# Antibody Fv variants against the toxin RelE

The target is the addiction module toxin RelE from Desulfovibrionaceae.

Target sequence: MNKVDWERPLTEDEKEFLEHMIEGLPNYIARQRVHIFLGGWFEGKTLANADLNGDGPRSMIKGGRRVLYETRDLVEWAIRYFGIKRIENKLLFVRARAA

Starting Fv, with each chain numbered sequentially: VH: QVQLVQSGAEVKKPGASVKVSCKAFGYTSAGYSDHWVRQAPGQGLEWVGWIKGPDGRTNYAQKFQGRVTMTRDTSISTAYMELSRLRSDDTAVYYCARSEYDVLTGRLSVYWGQGTMVTVSS VL: DIQMTQSPSSVSASVGDRVTIACRASQSVFGQLNWYQQRPGKAPQLLIYAASVLHSGVPSRFSGSGSGTDFTLTINSLQPEDFATYYCQQSFGSSYTFGGGTKLEIK

Modelled complex:
């Protein structure tokens, strides 16, 4: 259903959004803290389910029970999974697809 | 845990330049950002720009584009902000601030310098 | 640059009161919103980051909420040390704008 197509190049709008989003975030985000930084975008269970289905972010670091995502890859995953759409030719984006 | 110490107050004439330094003491992570924020007398905080990472990437507020340059010398743990073509409305306290995220917990820490008063008068 | 609008610009309150401060962004900043406290003559200090997460050592009477464009800082049961100026700051995108500030004064 929501299989991420990693072969598709990001659009210019997606690249711009990615760079803006990650500038204010830590370089790594623990799975348990994703809702703190990205909770306005999607719920944490959506990410966990995508990981279980092999459809999550491309990179993660595991240490015991803890999972850390590289923030660039996490945000890129969310862009690809949900899509984004520029509104009124401004730096104003909305999620294009439901979780 | 991190202390930022800024250079002393400056008095300048319109049209001149000023360069403020900010020296860091203590441990910091590799992923920190240095910001410059100013505050005119009796006014609010105004973000001037940031410098990030070992490569020294910068970004400046639109109103300062072309007048501000931010640099750092990592060998002496010092960041610099230079503002050129000074005007009287550039009179303000200039703060440096360092932000960093803890890699494991994701907790944000922000450390502030004591501020540097820059006065621009004819 | 994203514009941040704070309201009110000042508020007069008594110790023990509950105070709320609003911050509105000109476009969505998602959850990338910080709150700072500044006491007279001092540098600002981080109070809340990521809209709702208290910085280490910040009393639990402080709380933050909101996402997208509308954010709120709440102080329950004001204490004497809470009389200061409060700023929101967005950290989305390439420029990190502050709100105009809210001065909290003792009644």
């Amino acid at each position: 259903m929501n299989k991420v197509d990693w072969e598709r190049p990001l659009t210019e709008d997606e690249k711009e959004f990615l760079e803006h989003m990650i500038e204010g975030l830590p370089n790594y985000i623990a799975r348990q803290r994703v809702h703190i930084f990205l909770g306005g975008w999607f719920e944490g269970k959506t990410l966990a389910n995508a990981d279980l289905n092999g459809d999550g972010p491309r990179s993660m670091i595991k240490g015991g029970r803890r999972v850390l995502y590289e923030t660039r890859d996490l945000v890129e995953w969310a862009i690809r999974y949900f899509g984004i759409k520029r509104i009124e030719n401004k730096l104003l984006f909305v999620r294009a697809r439901a979780a | 845990q991190v202390q930022l110490v800024q250079s002393g107050a400056e008095v300048k004439k319109p049209g001149a330049s000023v360069k403020v330094s900010c020296k860091a003491f203590g441990y910091t992570s590799a992923g920190y950002s240095d910001h410059w924020v100013r505050q005119a007398p009796g006014q609010g905080l105004e973000w001037v720009g940031w410098i990030k990472g070992p490569d020294g990437r910068t970004n400046y507020a639109q109103k300062f584009q072309g007048r501000v340059t931010m640099t750092r010398d990592t060998s002496i743990s010092t960041a610099y902000m230079e503002l050129s073509r000074l005007r009287s409305d550039d009179t303000a306290v200039y703060y440096c601030a360092r932000s960093e995220y803890d890699v494991l917990t994701g907790r944000l820490s922000v450390y502030w310098g004591q501020g540097t008063m820059v006065t621009v008068s004819s | 640059d994203i514009q941040m609008t704070q309201s009110p610009s000042s508020v007069s309150a008594s110790v023990g009161d509950r105070v709320t401060i609003a911050c509105r962004a000109s476009q969505s900043v998602f959850g990338q919103l910080n709150w700072y406290q500044q006491r007279p003559g001092k540098a600002p200090q981080l109070l809340i980051y990521a809209a709702s997460v208290l910085h280490s050592g910040v009393p639990s009477r402080f709380s933050g909420s909101g996402s997208g464009t509308d954010f709120t800082l709440t102080i329950n049961s004001l204490q004497p040390e809470d009389f200061a100026t409060y700023y929101c700051q967005q950290s989305f995108g390439s420029s990190y704008t502050f709100g105009g500030g809210t001065k909290l004064e003792i009644k």

Every structure and outcome here is a computed prediction, and nothing comes from a binding experiment.

## CDR-H3 and the light-chain loops

Q: How does VH Y101K + VL S94R compare with the starting design?

A: It scores below the start, which remains the incumbent, the best design so far. VH Tyr101 lies against target Leu25, Pro26 and Phe37 and hydrogen-bonds to the backbone of target Gly24, while VL Ser94 only grazes target His20. The candidate cannot be placed reliably on the target, so its contacts are unknown. A charged lysine plausibly suits that nonpolar patch poorly, though VL Arg94 may also contribute.

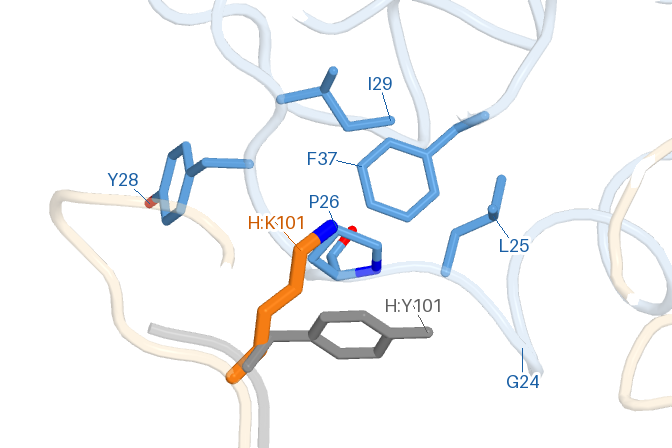
VH Y101K is overlaid on the earlier design's pose near target Gly24, Leu25, Pro26 and Phe37, with the old side chain gray, the new one orange and target residues blue. Throughout, dashed lines are the polar contacts of just the one model drawn; the text goes by what most predictions agree on, which may be fewer bonds.

Q: What happens with VH Y101W + VL S91L?

A: Predicted affinity rises, and this candidate becomes the incumbent. VH Trp101 keeps the packing against target Leu25, Pro26 and Phe37 but gives up the bond to Gly24. VL Leu91, like the serine before it, only brushes target Gly24. Backbone hydrogen bonds from VH Thr105 to target Arg33 and from VL Gly93 to target His20 also disappear. The broader ring may cover the nonpolar patch well enough to outweigh these losses, but its effect cannot be separated from the leucine's.

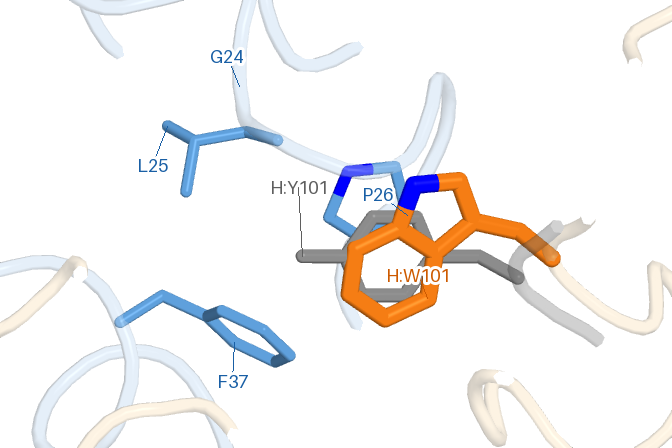
VH Y101W is shown with target Gly24, Leu25, Pro26 and Phe37.

Q: How does VL Q27W + VL Q32M fare?

A: It scores about level with the incumbent and is not carried forward. VL Trp27 rests on target Lys90, as the glutamine does. VL Gln32 hydrogen-bonds to the backbone of target Met21 and touches Leu25, whereas methionine offers only packing, against target Met21, Gly24 and Leu25. Hydrogen bonds appear from VL Gly31 to target Phe37 and from VL Tyr96 to target Glu23, while that from VL Ser26 to target Lys90 goes. Gains and losses may roughly cancel.

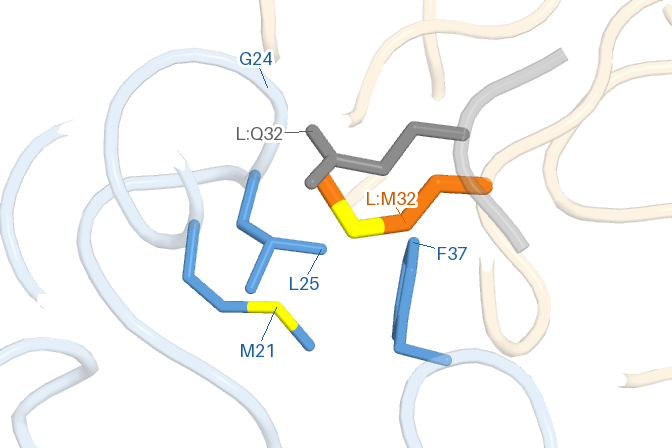
VL Q32M appears beside target Met21, Gly24, Leu25 and Phe37.

Q: What does VH R57K + VL F92W do?

A: It gives a poorer predicted binder. VH Arg57 forms a salt bridge with target Glu23, which the shorter lysine hardly reaches. VL Trp92 retains the phenylalanine's contacts with target Phe17, His20 and Met21, adds target Phe93 and hydrogen-bonds to the backbone of target Leu91. The lost salt bridge may cost more than these additions return, or the larger ring may itself fit less well.

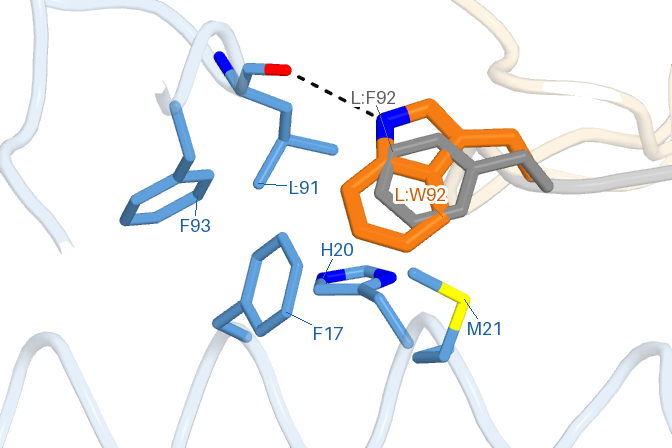
VL F92W is drawn with target Phe17, His20, Met21, Leu91 and Phe93.

## CDR-H1, CDR-L1 and the VL framework

Q: What is the effect of VH G31D alone?

A: The candidate scores above the incumbent and replaces it. VH Gly31 has no lasting contact with the target, whereas aspartate sits against target Asn27 and hydrogen-bonds to both its side chain and its backbone. VL Tyr96 also gains a bond to the backbone of target Glu23. The gain belongs to this single mutation, probably because a short carboxylate is a good acceptor for the NH groups of that target loop.

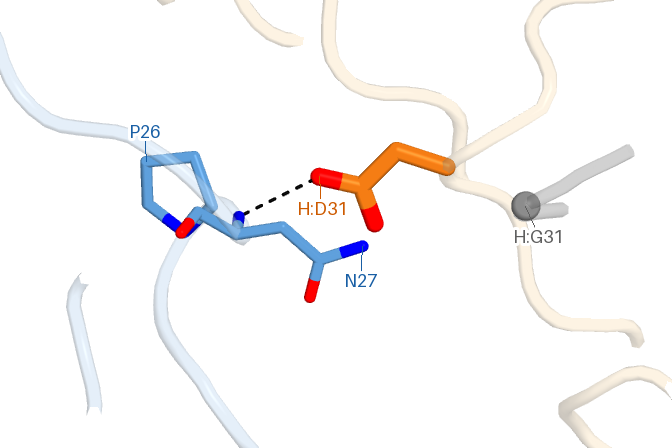
VH G31D is shown next to target Pro26 and Asn27.

Q: Where does VL Q27D + VL Y49L rank?

A: It scores below the incumbent. VL Asp27 still lies against target Lys90 but forms no salt bridge, despite the opposite charges. At VL framework position 49, tyrosine's faint contact with target Arg33 gives way to leucine's faint contact with target Phe37, and VL Ala50 loses its packing on that phenylalanine. Looser packing around this target helix is a possible cause.

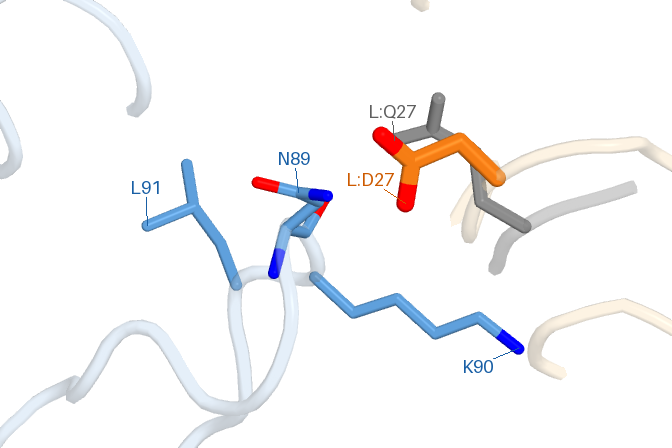
VL Q27D appears with target Asn89, Lys90 and Leu91.

## CDR-H3 and the light chain along the target's helices

Q: What follows from VH G106S + VL Y49K?

A: Predicted affinity falls sharply. VH Gly106 hydrogen-bonds through its backbone to target Arg33. Serine instead bonds to the backbone of target Tyr28 and Ala30 and touches Phe37. VL Lys49 makes no stable contact, and VL Ala50 again parts from target Phe37. Since the serine's contacts look reasonable, a positive charge placed near target Arg33 is a suspect, though the pair does not isolate it.

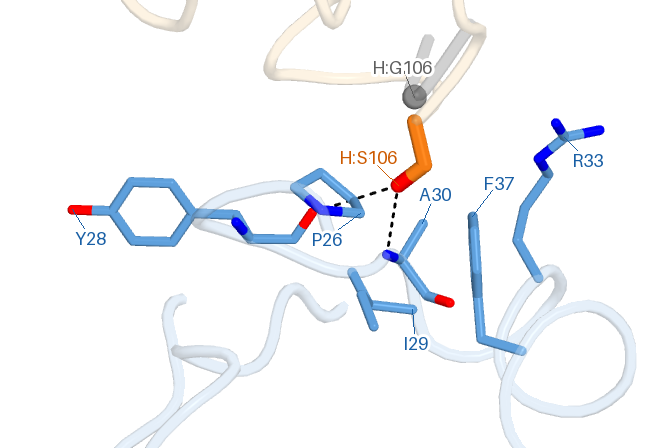
VH G106S is shown among target Tyr28, Ala30, Arg33 and Phe37.

Q: How does VH G106R + VL L91Y compare?

A: This is a far poorer predicted binder. VH Arg106 keeps the backbone bond to target Arg33 and reaches Tyr28. VL Tyr91 presses on target Gly24, which leucine only skims, and VL Ser67 gains contact with target Gly39. These added contacts do not explain the drop. Crowding by the bulkier side chains, or repulsion between VH Arg106 and target Arg33, might.

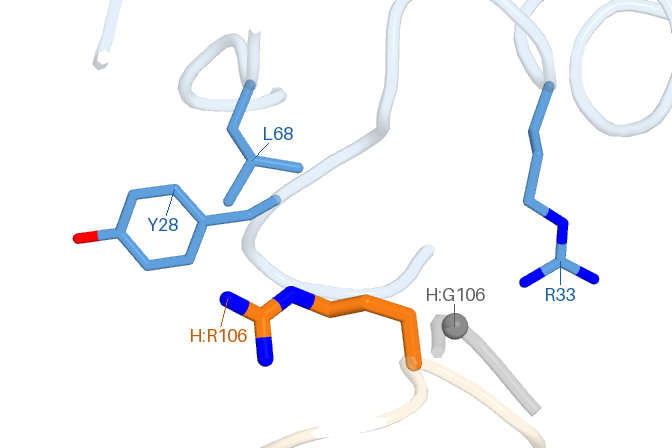
VH G106R is drawn beside target Tyr28, Arg33 and Leu68.

Q: What does VL F92Q do by itself?

A: Predicted affinity falls. VL Phe92 spreads across Phe17, His20 and Met21 on a target helix, while glutamine retains only the methionine contact. With no accompanying mutation, the loss can be assigned to this position. A flat, nonpolar ring probably covers this surface better than a flexible, polar amide.

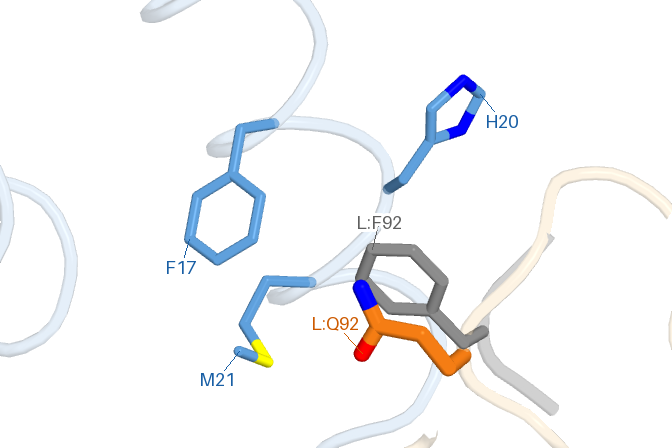
VL F92Q is shown with target Phe17, His20 and Met21.

Q: What is the outcome of VH W101M + VH G106N?

A: The candidate scores far below the incumbent. VH Met101 touches target Pro26 and Phe37 but loses the tryptophan's contact with Leu25. VH Asn106 exchanges glycine's bond to target Arg33 for bonds to the backbone of target Tyr28 and Ala30, and it nestles against Ile29, Arg33 and Phe37. Thinner coverage of the nonpolar patch is a plausible cost, although this pair alone cannot show which mutation is responsible.

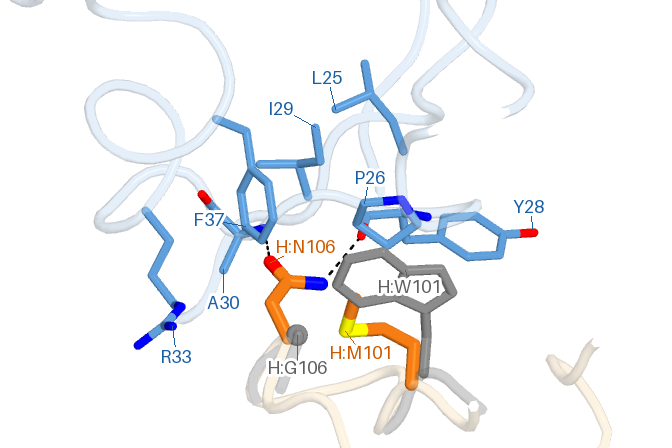
VH W101M + VH G106N appears with target Leu25, Pro26, Tyr28, Ile29, Ala30, Arg33 and Phe37.

Q: How does VL Q27F + VL Y49R fare?

A: Modelled affinity falls steeply. In the incumbent, VL Gln27 rests on target Lys90 and VL Tyr49 lies at the edge of target Arg33. The candidate yields no dependable bound arrangement, so there are no new contacts to read. As with lysine at VL position 49, repulsion from target Arg33 is possible, but VL Phe27 may share the blame.

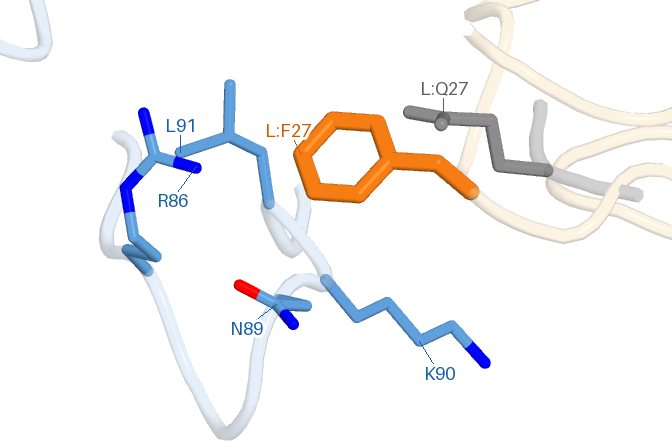
VL Q27F is drawn near target Arg86, Asn89, Lys90 and Leu91.

## The target loop and neighboring Glu23

Q: What happens with VH G106N + VL Y96F?

A: It is a better predicted binder and becomes the incumbent. In place of glycine's backbone bond to target Arg33, VH Asn106 again bonds to the backbone of target Tyr28 and Ala30 and lies against Arg33 and Phe37. VL Phe96, lacking tyrosine's hydroxyl, trades a bond to the backbone of target Glu23 for packing on that residue. VL Gly93 regains its backbone bond with target His20, while VH Lys52 loses its salt bridge to target Glu23.

An amide is well suited to pairing with exposed backbone, but neither mutation can take sole credit. Because VH Asn106 is tolerated here, VH W101M looks the likelier source of the earlier large drop.

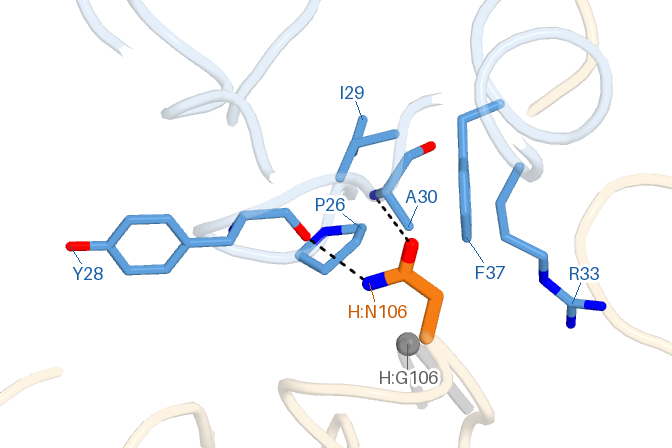
VH G106N is shown among target Tyr28, Ala30, Arg33 and Phe37.

Q: Where does VH R57K + VL Q32R rank?

A: It scores below the new incumbent. This time VH Lys57 preserves the salt bridge to target Glu23, and VL Arg32 reproduces glutamine's bond to the backbone of target Met21 and its contact with Leu25. The visible loss is the hydrogen bond from VH Lys52 to the backbone of target Glu23. Such similar contacts explain little, though a new charge beside nonpolar residues could be costly.

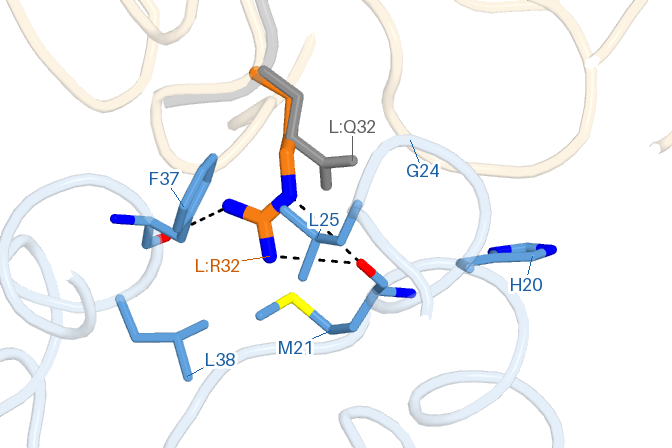
VL Q32R appears near target Met21, Gly24, Leu25 and Phe37.

Q: What does VH N106L + VL Q32N do?

A: Predicted affinity falls by a wide margin. VH Leu106 touches target Tyr28, Ile29 and Ala30, but its side chain cannot make asparagine's hydrogen bonds. VL Asn32, a carbon shorter than glutamine, loses the bond to target Met21 and only skirts Met21, Leu25 and Phe37. The salt bridge from VH Lys52 to target Glu23 returns, yet it apparently cannot offset losing bonds to the target backbone at both sites.

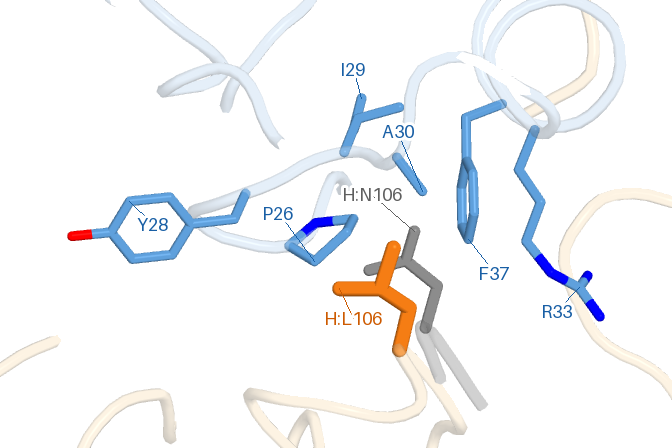
VH N106L is drawn with target Tyr28, Ile29, Ala30, Arg33 and Phe37.

Q: How does VH W101Y + VL Q32L compare?

A: The result is a poorer predicted binder. VH Tyr101 covers target Leu25, Pro26 and Phe37, as tryptophan does, and recovers the bond to Gly24. VL Leu32 lies on target Met21 and Leu25 without glutamine's hydrogen bond, and VL Phe30 picks up target Trp41. The outcome fits a preference for the larger ring at VH position 101. The lost glutamine bond may matter too, although the candidate with VL Met32 lacks it and scores level.

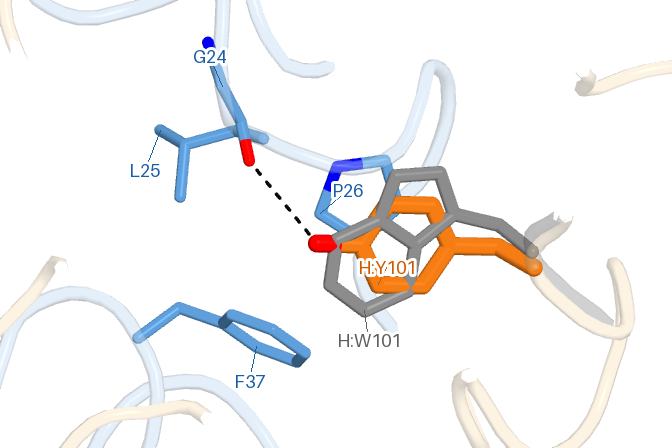
VH W101Y is shown beside target Gly24, Leu25, Pro26 and Phe37.

## CDR-H2 with CDR-L3 and CDR-H3

Q: What follows from VH N59R + VL F92S?

A: Computed affinity falls. VH Asn59 scarcely meets target Glu23, whereas arginine forms a salt bridge with it and hydrogen-bonds to target His20. However, VH Arg57 and VH Lys52 lose their bonds to that glutamate, so the newcomer seems to displace existing partners. VL Ser92 keeps little of the ring's contact with target His20 and Met21, and VL Gly93 loses its bond to the histidine. Extra packing by VL Phe30 and VL Gln32 does not appear to compensate.

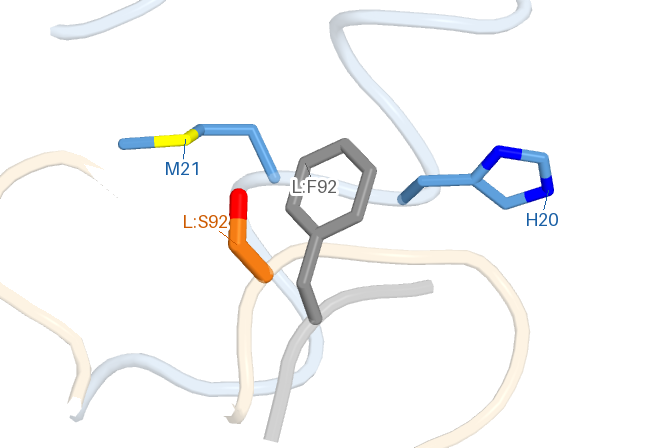
VL F92S appears with target His20 and Met21.

Q: What is the effect of VH W50Y + VH N106H?

A: The candidate scores below the incumbent. VH Tyr50 keeps tryptophan's packing on target Glu23 and adds a hydrogen bond to it. VH His106 retains asparagine's bonds to the backbone of target Tyr28 and Ala30 and extends its packing to Ile29 and Ala30, while VL Phe30 reaches target Trp41. The contacts do not account for the decline, although a rigid histidine ring may fit less comfortably than an amide.

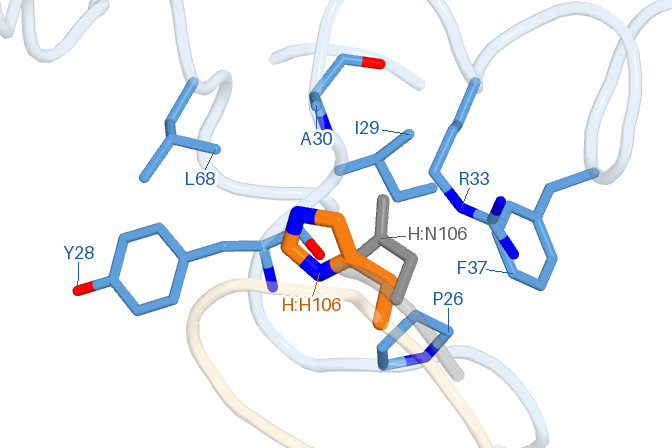
VH N106H is drawn among target Tyr28, Ile29, Ala30, Arg33 and Phe37.

## The whole interface

The best design overall carries VH G31D + VH Y101W + VH G106N + VL S91L + VL Y96F, and it is a far better predicted binder than the start.

Its sequence: VH: QVQLVQSGAEVKKPGASVKVSCKAFGYTSADYSDHWVRQAPGQGLEWVGWIKGPDGRTNYAQKFQGRVTMTRDTSISTAYMELSRLRSDDTAVYYCARSEWDVLTNRLSVYWGQGTMVTVSS VL: DIQMTQSPSSVSASVGDRVTIACRASQSVFGQLNWYQQRPGKAPQLLIYAASVLHSGVPSRFSGSGSGTDFTLTINSLQPEDFATYYCQQLFGSSFTFGGGTKLEIK

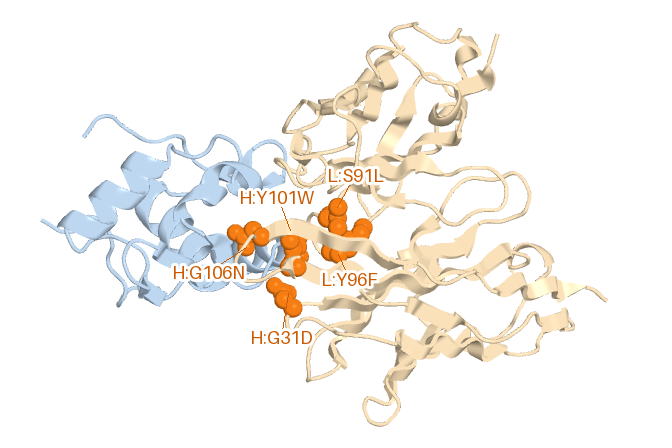
The whole final complex shows the target in pale blue and the binder in pale orange, with side chains that differ from the start as orange spheres.

The predictions favor aromatic rings on the target's nonpolar patches: VH Trp101 over target Leu25, Pro26 and Phe37, and VL Phe92 with VL Phe30 along the helix bearing target Phe17, His20 and Met21. In the target loop they favor short hydrogen-bonding side chains, with VH Asp31 at target Asn27 and VH Asn106 at the backbone of target Tyr28 and Ala30. VL Gln32 has the reach to bond with the backbone of target Met21, though methionine appears tolerable in its place. Around target Glu23, the favored arrangement combines a salt bridge from VH Arg57, a hydrogen bond from VH Lys52 and packing from VH Trp50 and VL Phe96.

Only VH G31D and VL F92Q are tested alone, so the other preferences are inferred from pairs. On that evidence, the predictions disfavor removing the ring at VH 101 or VL 92, replacing VL Tyr49 (especially with a positive residue), shortening VH Arg57 to lysine, and putting arginine, leucine or histidine at VH 106. They favor side chains matched in size and polarity to the target surface over ones that merely add contacts.